Scientist: How does a binder grip a site where greasy side chains lie among both acids and bases? The target is a SnoaL-like domain-containing protein from Mycobacteriales, and the design is a 93-residue minibinder.

Target sequence: MTQNFSDIAALEQRVRIMEDKWQILELLSAYGPAVDSGSADDAAALWIEDGSYDVDSGMLSGQSDLKKMIKGDQHQDFIMNGSAHTLSTPHIELAGDTAVATGHTQLVVKVAGSEADFKVLRITANRWELVRVEGGWRIDRRIGRLLDGRAEARELLAAAQTITHEESANAPEAAADKNAKR

Starting binder: GKKRVRLKFRYRLKSGEEVEIEVEWEVDADKDEEERREGVKVYIMPLYPDRALVLLRVPNGFESAYVPREDAPKFKKALKEAALKAMEKAAKE

A model of the two together, with the target as the first chain:
């Protein structure tokens, strides 16, 4: 009987992990539709109240800055022109009630003078730092950097910032591959 | 009536590198000058750490150029002046 309760607890943990990853994926996937439809309140609500978006064009602090950006002339011109903020499938690392996601976003716009041609205006590396709050997951901080060959974006994608490796610098590294006969 | 505007814009950056924008759009010659001008805007989108994307918005789309941030204000001014001049020339034809 005790093992059955342990098995149930282990299964419940696996289900929670899968549910957390799905909720985060749903959360991050909602950004494009919200900003591309001008749904400023919906987009801002993806963050906690004091959350931030540190993007190449500047820092957006709090939900109020996000709403202001969406209601601004530039963003409204994107909407009226035809635009899409698309998201690659993000990589998600969970740590209890926090998570880090990394991935790519594209801003795709209709080309001037064409009925059917679209172009990728920019590709951005993203890091999302997420927290569990009442009602689910929310973005605490998002960092975006243009993928233009500079190190800043690559370093952002490479950083595993939610786990401190107190490596056993004291532990030996794994031996070289003994089967390297190829 | 509707008139086609064509812009070929070249600009030399401080580095000596040349940037080029080519774009076509339509202008409604029946609108007054102020209404036509409202159809053309230029934005500077700063890009960390030292670049900018300069966006030309016309009635039916965007075109853009990627420039050093130090060049962006003069580039924007020159681009907007060129776009307005091309548009007004086309509207009078």
């Amino acid at each position: 009987m005790t093992q059955n309760f342990s098995d149930i607890a282990a299964l419940e943990q696996r289900v929670r992990i899968m549910e957390d990853k799905w909720q985060i994926l749903e959360l991050l996937s909602a950004y494009g539709p919200a900003v591309d439809s001008g749904s400023a309140d919906d987009a801002a609500a993806l963050w906690i109240e004091d959350g931030s978006y540190d993007v190449d064009s500047g820092m957006l602090s709090g939900q109020s800055d996000l709403k202001k950006m969406i209601k601004g002339d530039q963003h409204q011109d994107f909407i009226m022109n035809g635009s899409a903020h698309t998201l690659s499938t993000p990589h998600i690392e969970l740590a209890g009630d926090t998570a880090v996601a990394t991935g790519h976003t594209q801003l795709v716009v209709k080309v001037a003078g064409s009925e059917a041609d679209f172009k990728v205006l920019r590709i951005t590396a993203n890091r999302w730092e997420l927290v569990r709050v009442e009602g689910g997951w929310r973005i605490d901080r998002r960092i975006g950097r243009l993928l233009d060959g500079r190190a800043e974006a690559r370093e952002l994608l490479a950083a595993a910032q939610t786990i401190t490796h107190e490596e056993s610098a004291n532990a030996p590294e794994a031996a070289a591959d003994k089967n390297a006969k190829r | 009536g509707k008139k086609r505007v064509r812009l070929k814009f070249r600009y030399r950056l401080k580095s000596g590198e040349e940037v080029e924008i080519e774009v076509e759009w339509e202008v409604d010659a029946d609108k007054d000058e102020e209404e036509r001008r409202e159809g053309v805007k230029v934005y500077i989108m700063p890009l960390y750490p030292d670049r900018a994307l300069v966006l030309l918005r016309v009635p039916n789309g965007f075109e853009s150029a990627y420039v050093p941030r130090e060049d962006a204000p003069k580039f924007k001014k020159a681009l907007k002046e060129a776009a307005l001049k091309a548009m007004e020339k086309a509207a009078k034809e």

Colleague: It has to cover the nonpolar patches while giving nearby charges suitable partners. Every structure and binding outcome here is computed, and none is measured.

Scientist: Assuming the binder were built with Y43->K, would it beat the starting design?

Colleague: Probably not; it would fall short. In strand 3, Y43 rests against the target's helical D73, Q74 and D77 and hydrogen-bonds to D77. Lysine might seem suited to those acids, but it yields no reliable pose, suggesting that the ring's fit matters more than added charge.

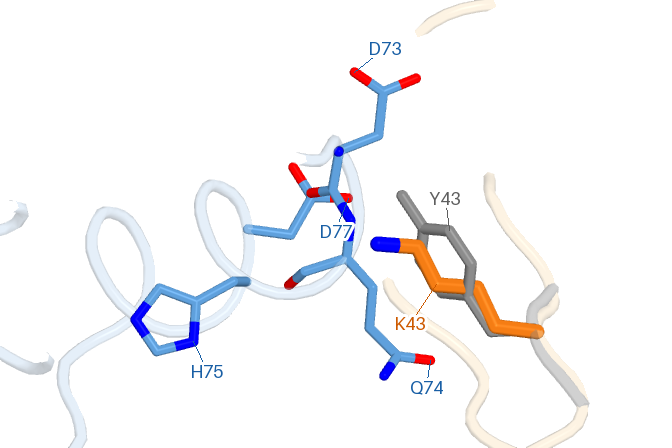
Y43->K laid onto the earlier pose near target D73, Q74 and D77, with the old side chain gray, the new orange and target residues blue. Dashes in these pictures mark polar contacts in a single prediction; the description keeps to bonds found in a majority of the models.

Scientist: What would Y43->N + L55->F do to complex formation?

Colleague: It is predicted to be disfavoured, with no dependable placement of the binder. Asparagine lacks the tyrosine's reach and flat face, while phenylalanine adds bulk where L55, in strand 4, meets target L121. Either could be responsible.

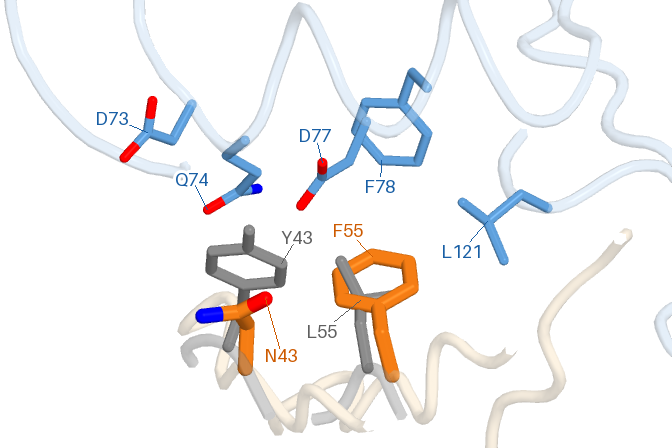
Y43->N + L55->F with target Q74, D77, F78 and L121.

Scientist: Does R51->Y show enhanced affinity over the starting design?

Colleague: Yes, predicted affinity is greatly enhanced. R51, in strand 4, holds a positive charge close to target R150. Tyrosine still lies against R150, and also meets target L146 and hydrogen-bonds to target D148. Relief of repulsion plausibly helps, though contacts shift elsewhere too: binder F62 gains a backbone hydrogen bond with target A112, while binder N60 and G61 lose theirs. This candidate becomes the best design so far.

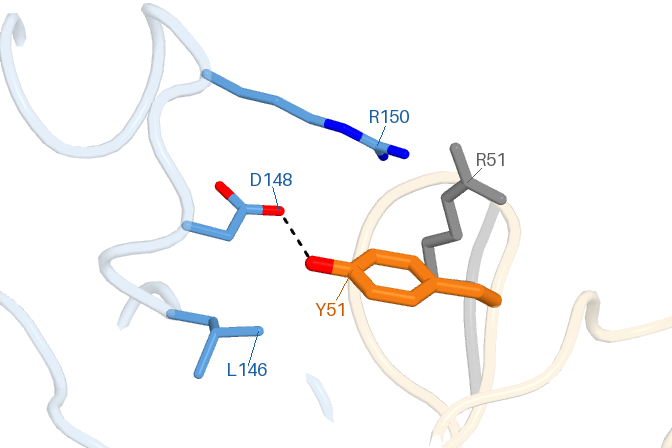
R51->Y with target L146, D148 and R150.

Scientist: On that background, does P46->L + F62->Y leave binding unchanged?

Colleague: No, predicted binding drops sharply. The loop residue P46 touches target S57 and shares a backbone hydrogen bond with it. F62, in strand 5, nestles among target F78, N81 and V109, its backbone pairing with target K110 and A112. The candidate has no trustworthy pose; a looser loop or a poorly accommodated hydroxyl could explain that.

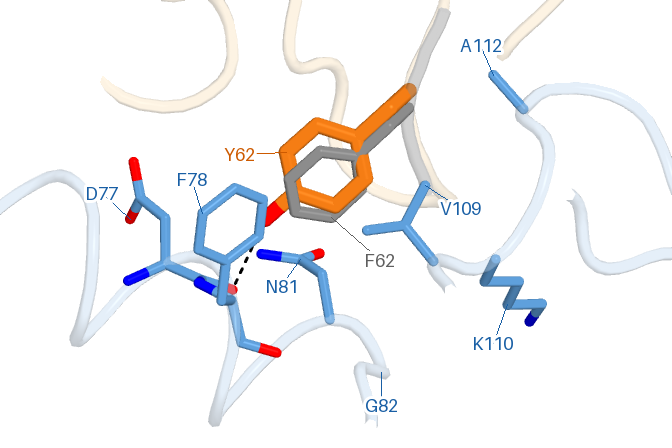
F62->Y with target F78, N81, V109, K110 and A112.

Scientist: Would G61->E + F62->L beat the best design so far?

Colleague: Probably not; it is expected to fall far short, and its placement is uncertain. G61, in strand 5, only grazes target N81 and K110 through A112. Glutamate may strain a backbone suited to glycine, and leucine removes the neighbouring aromatic ring, but this pair cannot separate those effects.

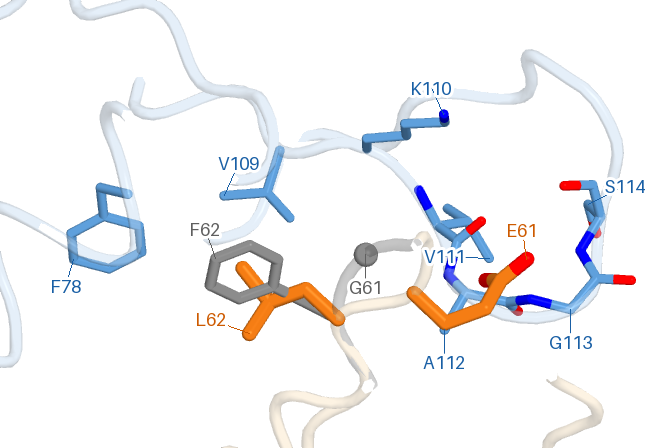
G61->E + F62->L laid onto the earlier pose near target F78, V109, K110 and A112.

Scientist: What do you predict for complex formation with K41->E + Y48->W?

Colleague: It should be essentially unaffected. Binder position 41, in strand 3, hardly reaches target D77 with either charge. At loop position 48, tryptophan keeps the tyrosine's packing against target D56 and E152, trading hydrogen bonds to them for one from its backbone to target R150. Binder D50 loses its salt bridge to R150. Neither substitution is kept.

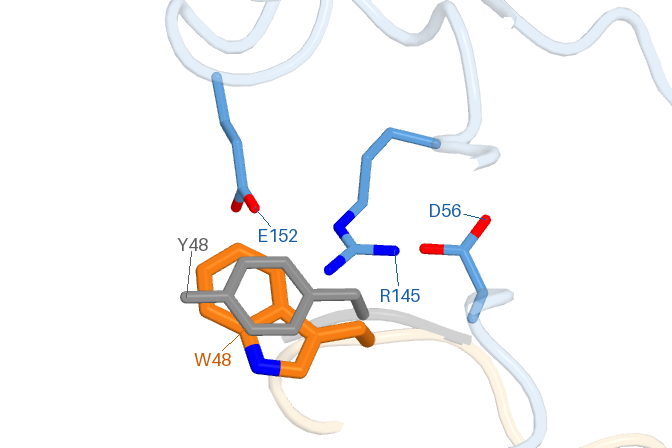
Y48->W with target D56, R145 and E152.

Scientist: Does E24->I + R69->V enhance affinity?

Colleague: No, modelled affinity is diminished. Binder position 24, in strand 2, retains its backbone hydrogen bond with target G113. Valine in helix 2 gives up R69's faint contact with target D56, and binder P46 stops packing against target S57. These small changes don't clearly explain the decline.

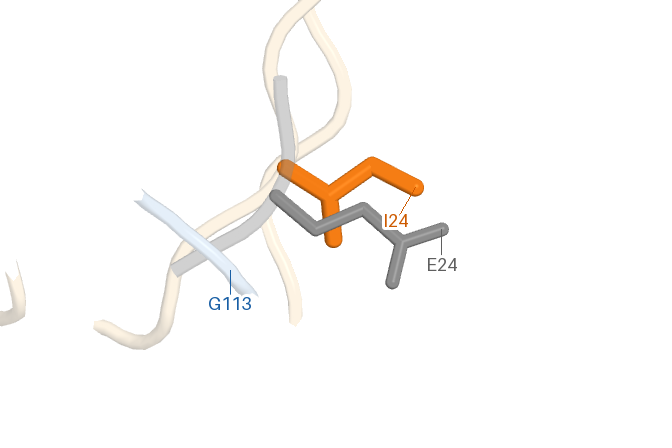
E24->I with target G113.

Scientist: Does Y48->H + N60->G leave binding unchanged?

Colleague: No, computed binding goes up. Where Y48 engages target D56 and E152, histidine leans on target R150 and hydrogen-bonds to it. In another loop, N60 merely skims target K110 through A112, whereas glycine, perhaps through its flexibility, makes a backbone hydrogen bond to target N81. Binder L47 also reaches target R122, although binder D50 loses its salt bridge to R150 and binder Y51 its packing there. Both substitutions carry forward, with the credit unresolved.

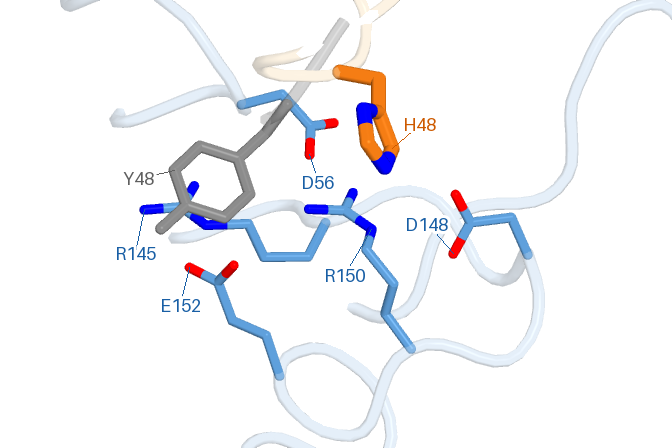
Y48->H with target D56, D148, R150 and E152.

Scientist: If F62->L alone were built on that design, would it bind better?

Colleague: Probably not; it is predicted to bind far worse, with no convincing pose. Leucine is hydrophobic too, so the surface formed by target F78, N81 and V109 seems to need phenylalanine's broad, flat shape. The ring may also steady the backbone pairing with target K110 and A112.

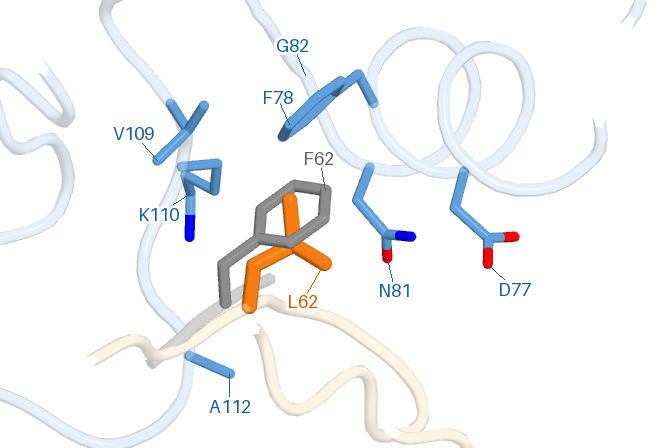
F62->L with target F78, N81, V109, K110 and A112.

Scientist: How would E24->S affect complex formation?

Colleague: Complex formation is predicted to be favoured, so serine stays. The backbone hydrogen bond to target G113 persists with glutamate, isoleucine or serine, so the contacts don't explain the gain. A small, neutral, polar side chain may simply sit more comfortably here.

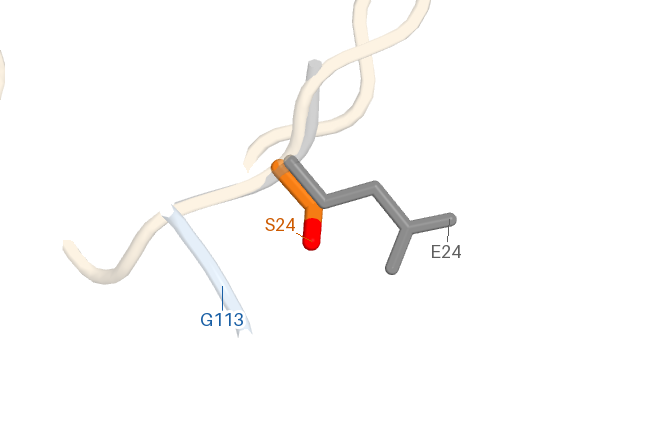
E24->S with target G113.

Scientist: Does L53->I + K77->E improve affinity over the best design so far?

Colleague: No, predicted affinity is comparable. Either isomer at binder position 53, in strand 4, covers target L121, and binder position 77, in helix 2, makes no lasting target contact with either charge. Binder P46 and Y51 regain hydrogen bonds to target S57 and D148, respectively, while binder P49 slips off target R150. The pair is not retained.

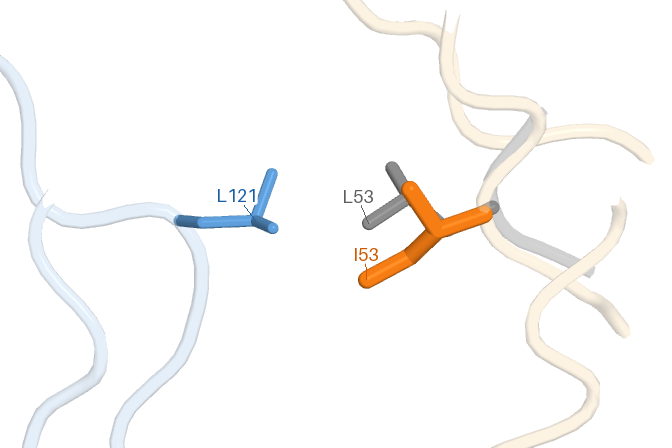
L53->I with target L121.

Scientist: Is binding unchanged by L47->Y + G61->P?

Colleague: No, it is expected to fall steeply, and no clear pose emerges. Tyrosine may crowd the spot where the binder's loop residue L47 meets target R122. Proline restricts the backbone and removes an amide hydrogen just beside binder F62. Both candidates replacing G61 fare badly, but each carries another substitution, so a need for glycine remains unproven.

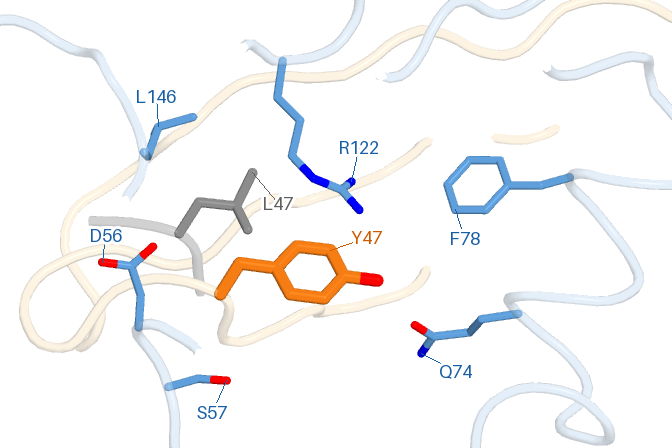
L47->Y with target D56, S57, F78 and R122.

Scientist: Would L53->I by itself beat the best design so far?

Colleague: Probably not; they are predicted to be even. Isoleucine preserves the contact with target L121, which apparently tolerates either branching pattern. Leucine stays.

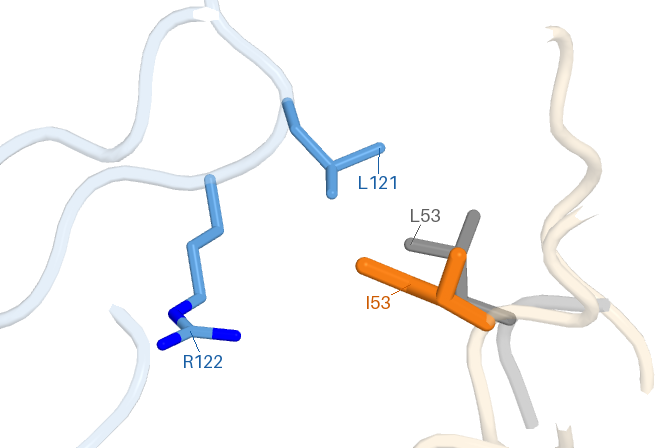
L53->I with target L121 and R122.

Scientist: What is the prediction for complex formation with Y66->N?

Colleague: It is expected to be about the same. In this background Y66, in strand 5, only brushes target L146, and asparagine makes no persistent contact, so there seems little to lose. The substitution is not adopted.

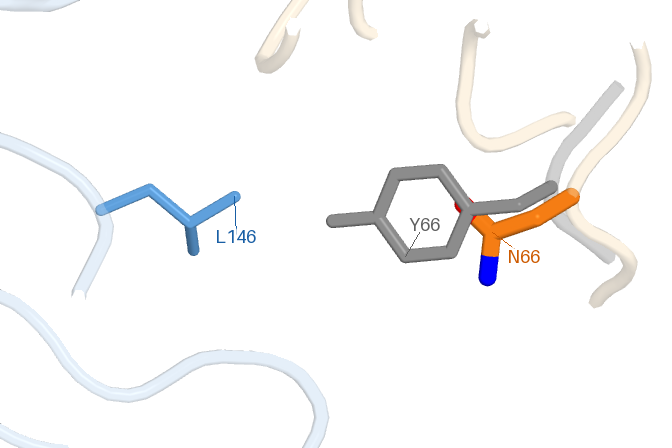
Y66->N with target L146.

Scientist: Does E63->A leave binding unchanged?

Colleague: No, predicted binding goes down. E63, in strand 5, forms a salt bridge with target K119, which alanine scarcely reaches. Losing that charge pair is the likely cause, though binder P49 also loses contact with target R150. Glutamate stays.

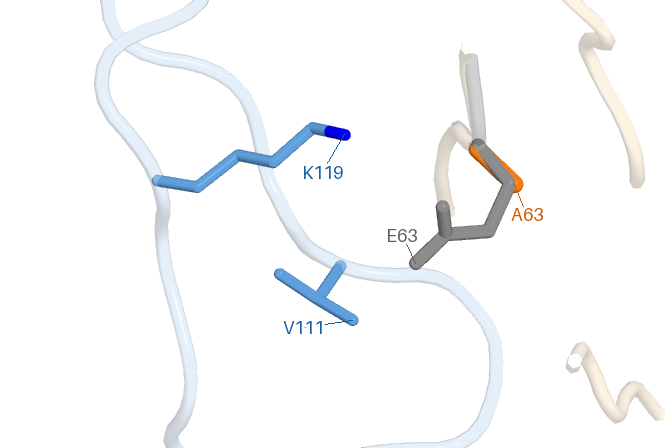
E63->A with target V111 and K119.

Scientist: Which design comes out best overall?

Colleague: The one carrying E24->S + Y48->H + R51->Y + N60->G. It is predicted to bind far better than the start, with a confidently modelled interface.

Its sequence: GKKRVRLKFRYRLKSGEEVEIEVSWEVDADKDEEERREGVKVYIMPLHPDYALVLLRVPGGFESAYVPREDAPKFKKALKEAALKAMEKAAKE

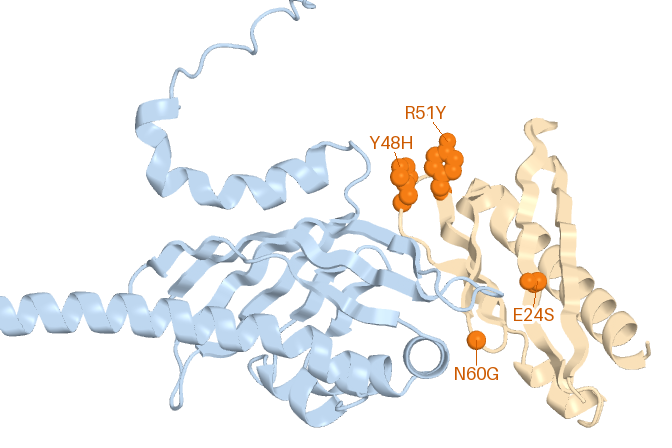
The whole final complex, with the target pale blue, the binder pale orange and side chains that differ from the start as orange spheres.

Scientist: So what does this target want from a binder?

Colleague: The predictions favour aromatic anchors: phenylalanine at binder position 62 against target F78, N81 and V109, and tyrosine at binder position 43 against target Q74 and D77. Nonpolar binder residues M45, L53 and L55 cover target F78 and L121, with isoleucine equally acceptable at 53. Around them, binder E63 pairs with target K119, and binder R57 with target D77, though R57 is never varied.

Near target R150, they favour tyrosine over arginine at binder position 51. Y51 has no steady contact in the final model, so removing the charge may be what counts. Binder H48 and G60 are favoured as a pair, with H48 hydrogen-bonding to target D148 and R150 and G60 to target N81. Serine suits binder position 24, beside target G113.

They argue against trading the anchor rings for lysine at 43 or leucine at 62, removing the acid at 63, or placing a positive charge at 51. More tentatively, they favour keeping the binder's P46, L47 and G61, whose replacements appear only in paired substitutions.